Fitting a minibinder to an FMN reductase-like protein

This site poses a problem of mixed chemistry. Tyrosine rings, which offer both flat nonpolar faces and hydrogen-bonding hydroxyls, lie among lysines, arginines and aspartates. A binder has to cover the rings without leaving the nearby charges cut off from water and unpaired.

The target is an NADPH-dependent FMN reductase-like domain-containing protein from Gammaproteobacteria, with this sequence: MSSVVLFSSANKQGNTAQVVQALAQQVSLKVINLDELSITPYNYANQYPQDDFYPLVETLLSADNIIFASPIYWHCPTAQMKAFMDRMTELLDVSHLKPKARALANKRGFIISSSAQAEVCPIFESIFAKMYRYYDMSYQGNLHGDFSSGQANIDSNALLKFAQQLDAAKRPCNNATSITSI

The starting design is a minibinder of 74 residues: GEEEAEEAERRRRYRHERRMQFFDASDDAEERMEFWDYIDEGDEAEENATPEEREAFERELDRRLEAVRAKAAQ

Computed backbone of the complex, before any changes:
């Protein structure tokens, strides 16, 4: 299973980056820092300069697992990550791009977050779960870093479980109903 | 013009909102894909649609959304 992490944070060496780095020691990840890319926010005319959006979309389409990694700012991801999420609307608006939106279907969606709280904010989680559902993806779960004590506190069991989910085979279709019980 | 672009945006936003709500309500992947197909067909037909046809399309989206919500409540 190939996995791509879309990472954004005000601090490249901060709490969210530490969670991503800990996961990268368990599984192979392609990590893309959205803060280093030029992505024009969605506009109603769908008129954009040549920027990094389309190559990034191709990278997502090549992966089995898509992971959004962001600290929780005001219940939300970073402004840069939200700009990318908004821009994905272009894939739904522009006729020749619609097959790419459809190609996201059945991919497995994940989130990585960090905050001063022990658990992921339900609002933050719901934003991504709804976005994944909107593209007919399967939301699989979250990995949350608790930094309330001022240091990285990543539950090792949660980390290993999350890593195992990334390596899991795609969920099979329903069992064949034609198999006889002989 | 600017007025045409603003109305096209309103119609796109309307369709996106209805699909989001439909996908929230539907537990059936085939049902969700049929609704998505219907939206895309309407979007591609929109350039040549009359205002009345565009309004009828939006009413049909609402009808389908209400139907899936009613089924989900059972």
């Amino acid at each position: 299973m190939s996995s791509v992490v879309l990472f954004s944070s005000a601090n490249k060496q901060g709490n969210t980056a530490q969670v991503v780095q800990a996961l990268a020691q368990q599984v192979s990840l392609k990590v893309i820092n959205l803060d280093e890319l030029s992505i024009t926010p969605y506009n109603y005319a769908n008129q954009y300069p040549q920027d990094d959006f389309y190559p990034l979309v191709e990278t997502l389409l090549s992966a089995d697992n898509i992971i959004f990694a962001s600290p929780i700012y005001w219940h939300c991801p970073t402004a840069q990550m939200k700009a990318f999420m908004d821009r994905m609307t272009e894939l739904l608006d522009v006729s020749h791009l619609k097959p790419k939106a459809r190609a996201l279907a059945n991919k497995r969606g994940f989130i990585i977050s960090s905050s001063a709280q022990a658990e992921v904010c339900p609002i933050f989680e719901s934003i991504f779960a709804k976005m994944y559902r909107y593209y007919d993806m399967s939301y699989q779960g979250n990995l949350h870093g608790d930094f309330s004590s001022g240091q990285a506190n990543i539950d090792s069991n949660a980390l290993l479980k999350f890593a195992q989910q990334l390596d899991a085979a795609k969920r099979p279709c329903n069992n064949a109903t034609s198999i006889t019980s002989i | 013009g600017e007025e045409e672009a603003e109305e096209a945006e309103r119609r796109r936003r309307y369709r996106h909102e209805r699909r989001m709500q439909f996908f929230d309500a539907s537990d059936d992947a085939e049902e969700r894909m049929e609704f998505w197909d219907y939206i895309d067909e309407g979007d591609e037909a929109e350039e040549n649609a009359t205002p009345e046809e565009r309004e009828a399309f939006e009413r049909e989206l609402d009808r389908r959304l209400e139907a899936v919500r009613a089924k989900a409540a059972q």

The structures and binding outcomes here are all computational predictions, and none has been measured in an experiment. The binder meets the target with its first two helices and the loop between them. Each candidate makes one substitution in the current lead, initially the starting design, and is compared with that lead.

1. Problem: What happens with histidine in place of Arg32, in the binder's second helix? Solution: The modelled interaction gets weaker, so the starting design stays. Arg32 forms a salt bridge with the target's Asp136, though it also sits near the like charge of Arg133. Histidine instead touches target Tyr134 and hydrogen bonds to its backbone. Elsewhere, binder His16 and Arg12 lose some of their hold on target Asp93, and His16 leaves Leu92. Together these losses may outweigh the relief from repulsion.

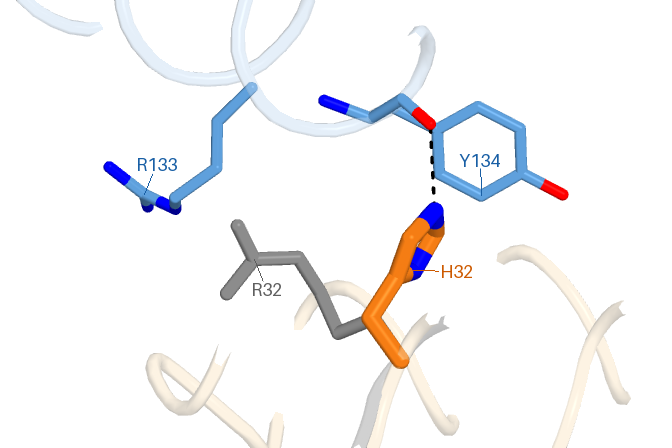
Histidine (orange) in place of Arg32 (gray) near target Arg133 and Tyr134 (blue), with the old binder laid onto the new pose. Only one of the repeated predictions is pictured each time, with dashes for its possible hydrogen bonds; only those that persist from model to model count as bonds in the text.

2. Problem: How does methionine fare in place of Asp24, late in the first helix? Solution: It is predicted to weaken binding greatly and is dropped. Asp24 pairs with the target's Lys130, which uncharged methionine cannot do. That may be the cause, but the model cannot place this candidate reliably, so its contacts are unknown.

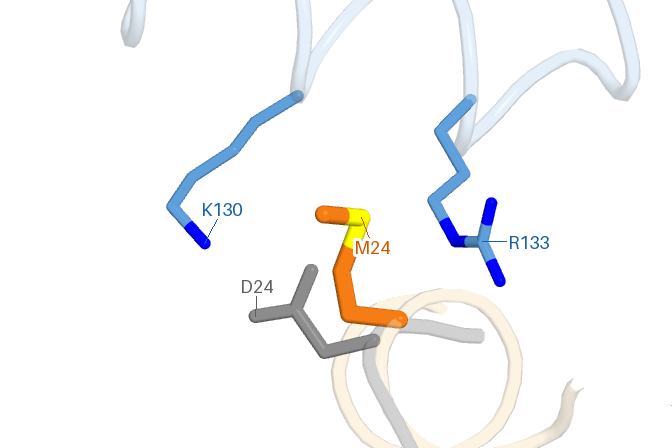
Methionine in place of Asp24, laid onto the earlier design's pose, with target Lys130 and Arg133.

3. Problem: What about isoleucine in place of Glu9, earlier in that helix? Solution: This is predicted to improve binding, and the candidate becomes the current lead. Both side chains rest against Tyr44, in a target loop. The partner is unchanged, but a branched hydrocarbon probably suits the ring better than a carboxylate that prefers water.

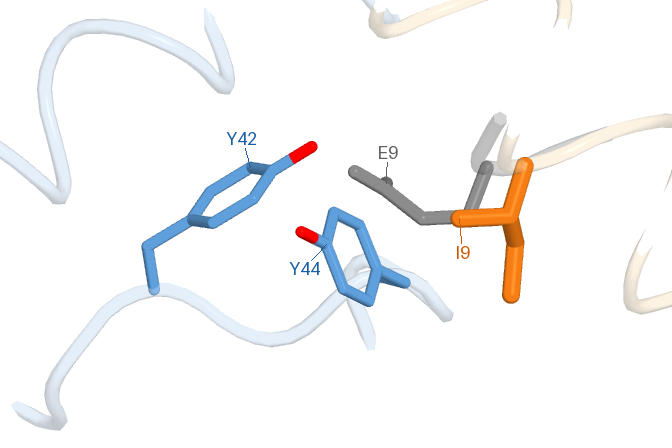
Isoleucine in place of Glu9, with target Tyr42 and Tyr44.

4. Problem: Does leucine in place of the new Ile9 make a difference? Solution: The candidate is less likely to bind, by the model, and isoleucine stays. Leucine still meets target Tyr44, but binder His16 loses contact with target Thr89. Because the two side chains are isomers, the result suggests that shape matters here as well as hydrophobicity.

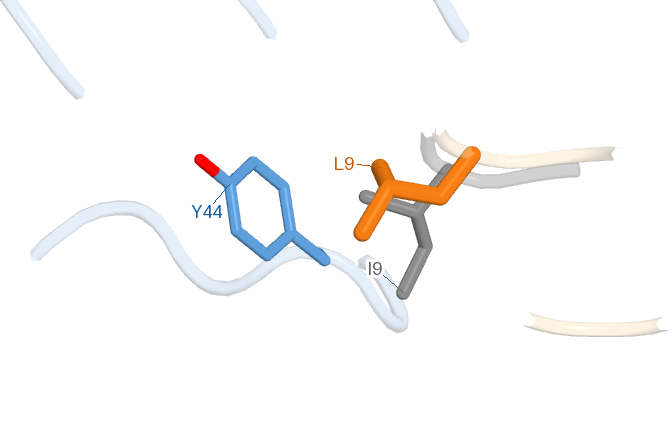
Leucine in place of Ile9, with target Tyr44.

5. Problem: What follows from glutamine in place of Arg12, in the first helix? Solution: Predicted binding is about the same, and the lead keeps arginine. Arg12 makes a salt bridge with target Asp93, lies against Tyr44 and hydrogen bonds to its backbone. Glutamine gives those up but hydrogen bonds to Tyr42 and Asp93, apparently a fair exchange.

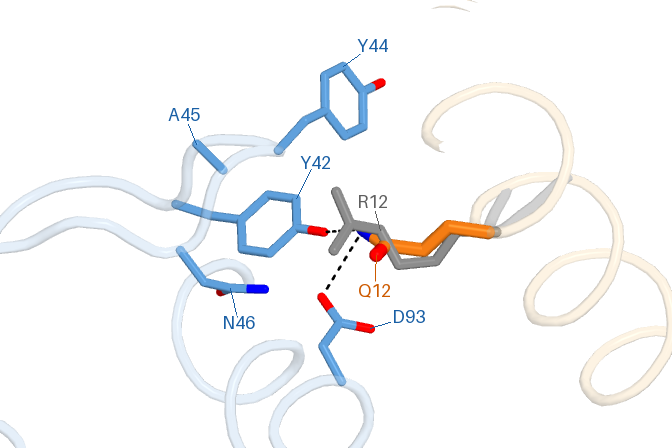
Glutamine in place of Arg12, with target Tyr42, Tyr44, Ala45, Asn46 and Asp93.

6. Problem: How does the connecting loop take glutamine in place of Asp27? Solution: The modelled interaction hardly changes, so Asp27 remains. The aspartate pairs with target Arg133, whereas glutamine finds no lasting partner. This salt bridge seems to add little, perhaps because water competes well for both charges.

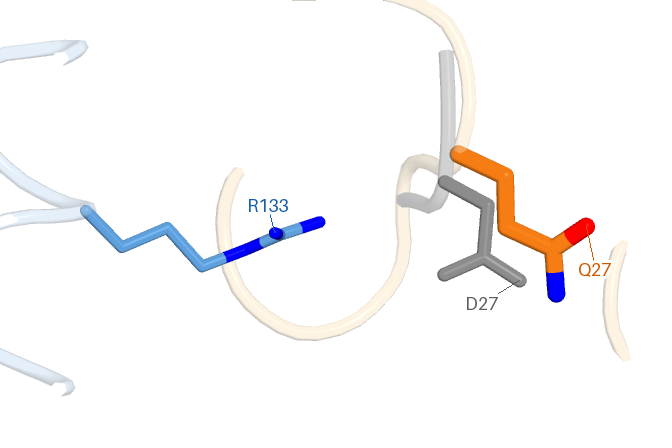
Glutamine in place of Asp27, with target Arg133.

7. Problem: What does glutamine do in place of Ile9? Solution: It is predicted to diminish binding and is not kept. Glutamine also lies against target Tyr44. Farther away, binder His16 gains a hydrogen bond to target Tyr134, while binder Trp36 loses touch with Leu92. A flexible, polar side chain probably covers the Tyr44 ring less well than isoleucine.

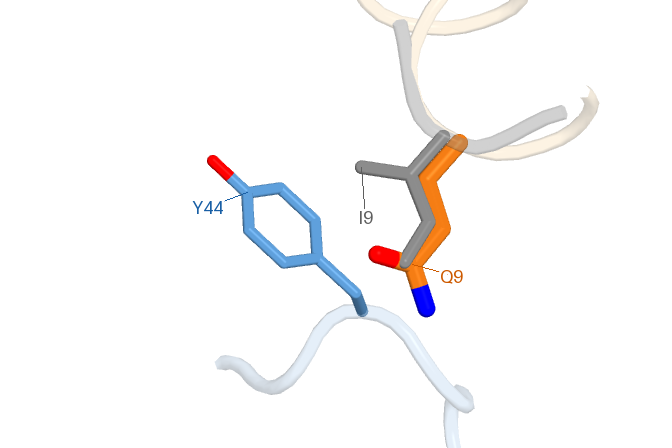
Glutamine in place of Ile9, with target Tyr44.

8. Problem: What comes of threonine in place of Ala29, early in the second helix? Solution: Predicted binding holds level, and the lead is unchanged. Alanine has no consistent contact with the target, and threonine only grazes its Asp136, probably too lightly to matter.

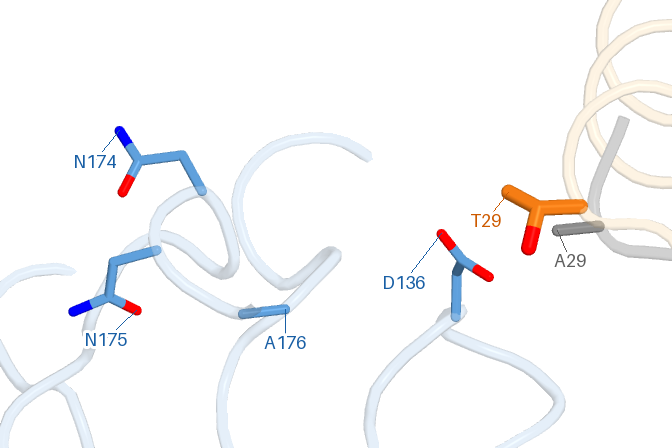
Threonine in place of Ala29, with target Asp136, Asn174, Asn175 and Ala176.

9. Problem: And leucine in place of Ala29? Solution: The modelled interaction gets much weaker, so alanine stays. Leucine reaches target Asp136 and presses against it, while binder Arg12 loses its salt bridge to target Asp93. A likely cost is that hydrocarbon screens the Asp136 carboxylate from water and offers it nothing in return.

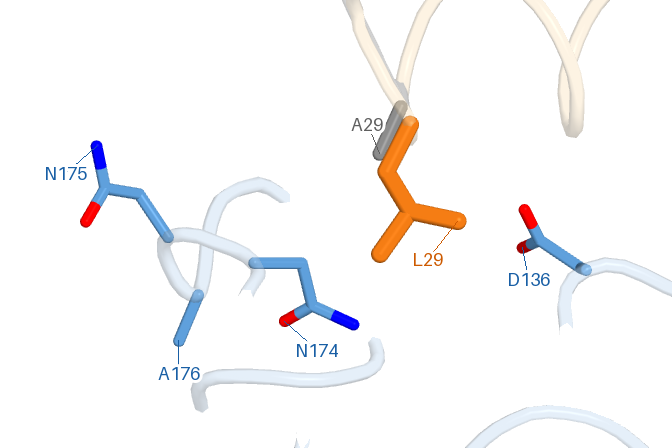
Leucine in place of Ala29, with target Asp136, Asn174, Asn175 and Ala176.

10. Problem: What is the effect of threonine in place of Arg19, in the first helix? Solution: It is predicted to impair binding severely and is discarded. Arg19 lies along target Tyr134 and hydrogen bonds to its backbone. Threonine keeps only the touch, and binder His16 and Trp36 lose contact with target Thr89 and Tyr135, respectively. The short side chain may cover too little of Tyr134.

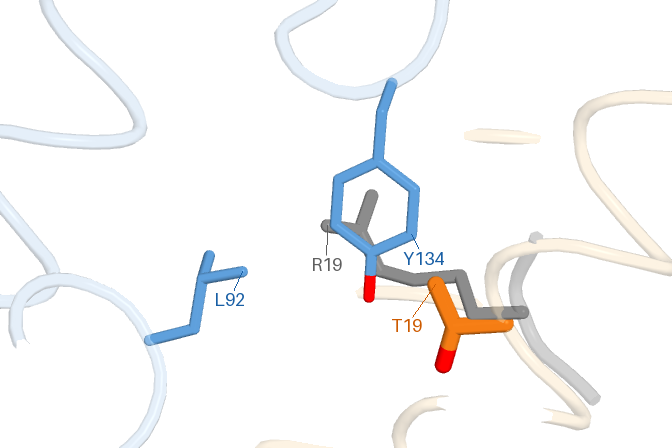
Threonine in place of Arg19, with target Leu92 and Tyr134.

11. Problem: How does phenylalanine do in place of Arg19? Solution: It is predicted to strengthen binding and joins Ile9 in the current lead. Phenylalanine also gives up the backbone hydrogen bond but sets a broad ring against target Tyr134. Binder Asp24 now touches that tyrosine too, although His16 leaves target Thr89 and Leu92. Taken with threonine, this suggests that covering Tyr134 matters more than the hydrogen bond.

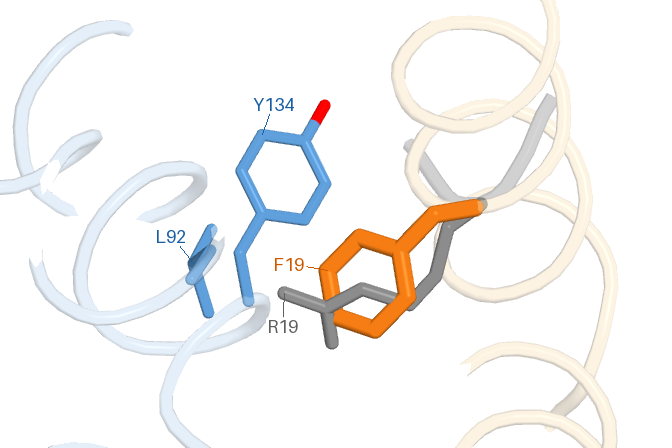
Phenylalanine in place of Arg19, with target Leu92 and Tyr134.

12. Problem: One turn along, what about glutamate in place of Phe23? Solution: By the model, this candidate is far less likely to bind, and Phe23 stays. Either residue touches target Tyr134 and uses its own backbone to hydrogen bond to Arg133. The contacts alone do not explain the drop, but trading an aromatic neighbour of Tyr134 for a charge is plausibly costly.

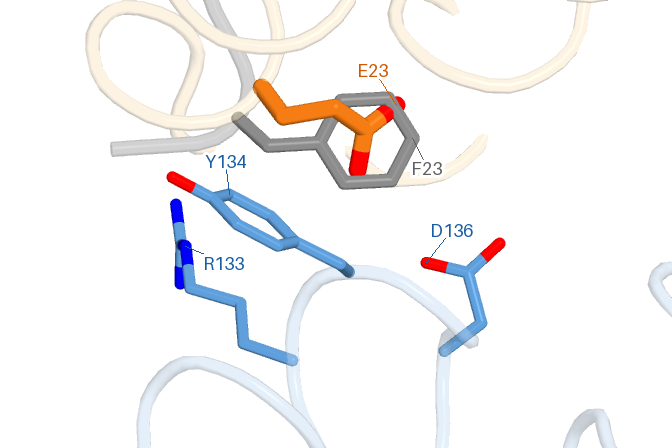
Glutamate in place of Phe23, with target Arg133, Tyr134 and Asp136.

13. Problem: How does the second helix respond to phenylalanine in place of Met33? Solution: The modelled interaction becomes far weaker, so methionine is retained. Met33 fits against target Asp136, which the ring only skims. Binder Arg32 gains a salt bridge to that aspartate, but it does not compensate. A flexible chain may settle where a rigid ring cannot.

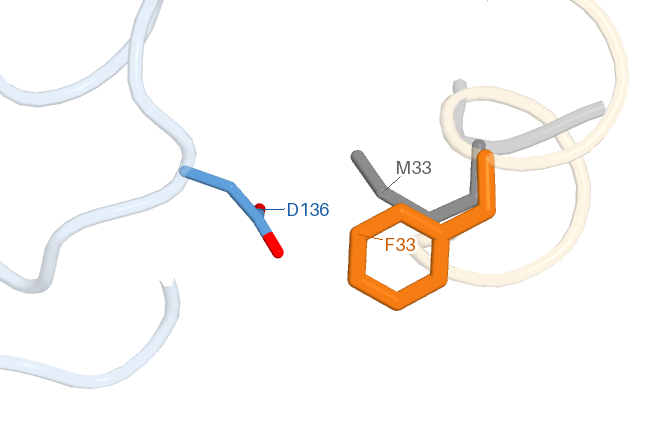
Phenylalanine in place of Met33, with target Asp136.

14. Problem: What happens in the loop with glutamate in place of Asp27? Solution: There is no real change in predicted binding, and the lead stands. The longer acid preserves the salt bridge to target Arg133. Since glutamine does about as well, this position looks tolerant among polar residues.

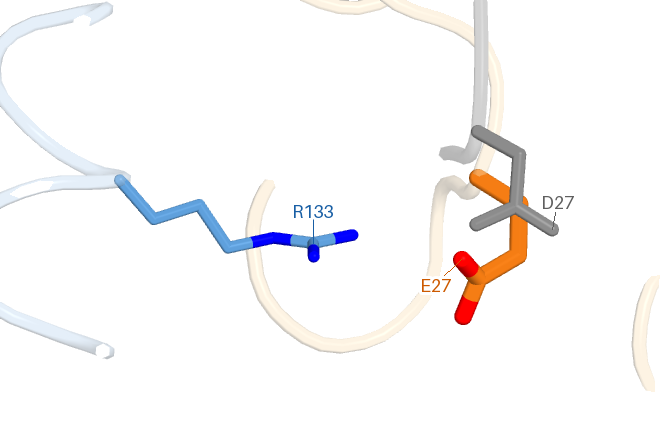
Glutamate in place of Asp27, with target Arg133.

15. Problem: How does valine fare in place of Asp24? Solution: It is predicted to diminish binding sharply and is set aside. In the current lead, Asp24 pairs with target Lys130 and both touches and hydrogen bonds to Tyr134. As with methionine, the model finds no trustworthy placement for the candidate. Both results point to a need for the carboxylate, without showing what happens in its absence.

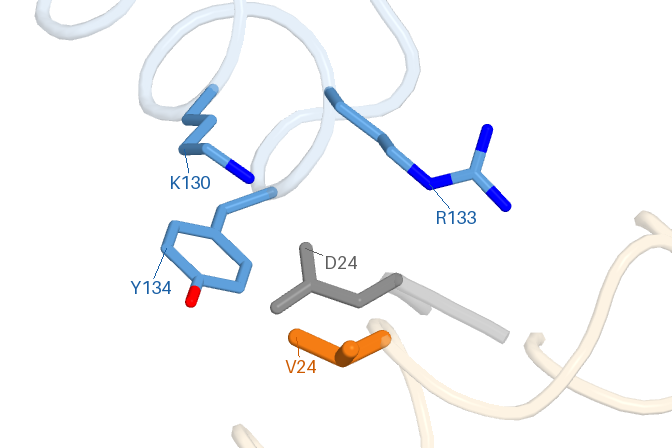
Valine in place of Asp24, with target Lys130, Arg133 and Tyr134.

16. Problem: What does glutamine in place of Arg13 do in the first helix? Solution: The candidate is about as likely to bind, by the model, and is not adopted. Both residues lie against target Tyr44 and hydrogen bond to it, so the charge seems dispensable. Binder Arg32 gains a salt bridge to target Asp136, with no evident net benefit.

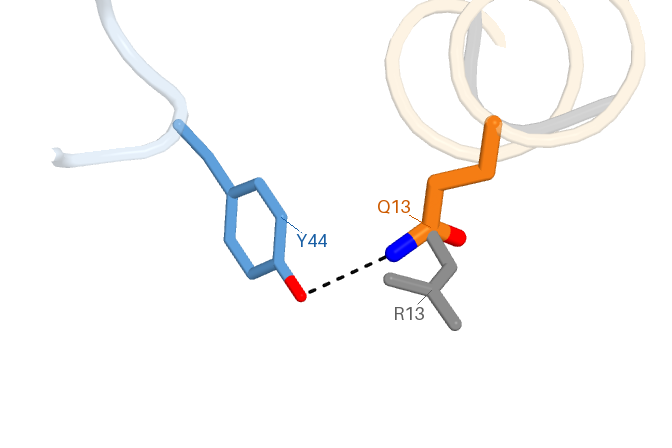
Glutamine in place of Arg13, with target Tyr44.

17. Problem: What results from arginine in place of Ala29? Solution: This is predicted to boost binding, and it enters the current lead alongside Ile9 and Phe19. Where alanine makes no lasting contact, arginine forms a salt bridge with target Asp136. Leucine reaches the same residue, so the benefit probably comes from meeting the carboxylate with an opposite charge.

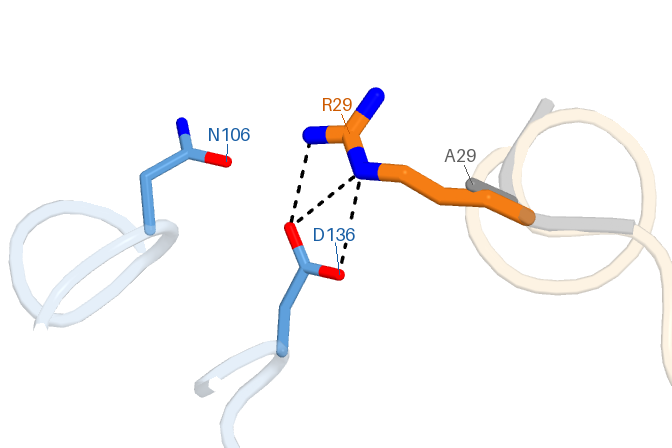
Arginine in place of Ala29, with target Asn106 and Asp136.

18. Problem: What about tyrosine in place of Arg12? Solution: The modelled interaction gets weaker, and arginine stays. Tyrosine hydrogen bonds to target Tyr42 and Asp93 and rests against Tyr44, but gives up the Asp93 salt bridge and the bond to Tyr44's backbone. Glutamine loses these without harm, so the likelier culprit is the bulky ring, perhaps by costing binder His16 its hydrogen bond to Asp93.

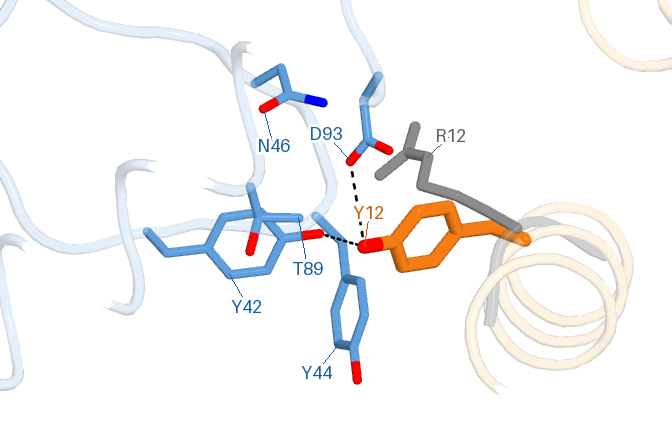
Tyrosine in place of Arg12, with target Tyr42, Tyr44, Asn46, Thr89 and Asp93.

The best design is candidate 17, with isoleucine in place of Glu9, phenylalanine in place of Arg19 and arginine in place of Ala29. The model is confident of its interface and rates it far more likely to bind than the starting design.

Its sequence is: GEEEAEEAIRRRRYRHERFMQFFDASDDREERMEFWDYIDEGDEAEENATPEEREAFERELDRRLEAVRAKAAQ

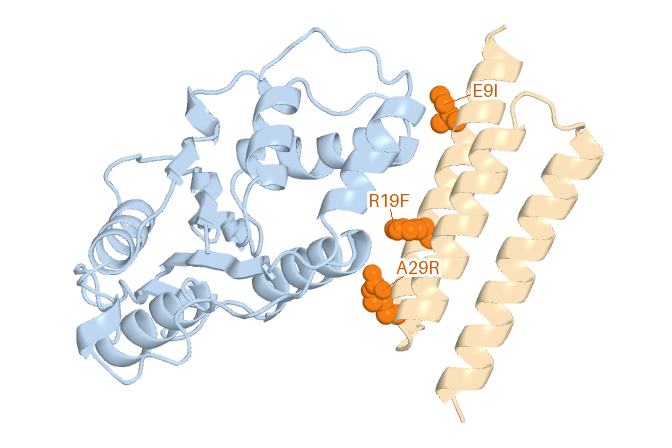
The final complex, with the target in pale blue, the binder in pale orange and the side chains that differ from the start as orange spheres.

So what does this target want? The predictions favor nonpolar cover for its tyrosines: binder Ile9 against Tyr44, and Phe19 and Phe23, alongside Met20, against Tyr134. They also favor complementary charges, with binder Asp24 at the target's Lys130 and Arg29 at its Asp136, where flexible Met33 also rests. Binder Arg12 and His16 hold target Asp93. Binder positions 12 and 13 accept glutamine, and position 27 accepts glutamine or glutamate.

The second helix also lays Trp36 against target Leu92, Ala101, Arg102 and Tyr135, while its Asp37, Asp40 and Asp43 meet the Lys98 and Arg102 patch. No candidate alters these, so their individual worth is unknown.

The predictions argue most strongly against a hydrophobic residue at binder position 24, leucine at 29, threonine at 19, glutamate at 23 and phenylalanine at 33. They also disfavor tyrosine at 12, histidine at 32, and leucine, glutamine or glutamate at 9. Touching the target is not enough in these models: a side chain has to suit the shape and charge of what it touches.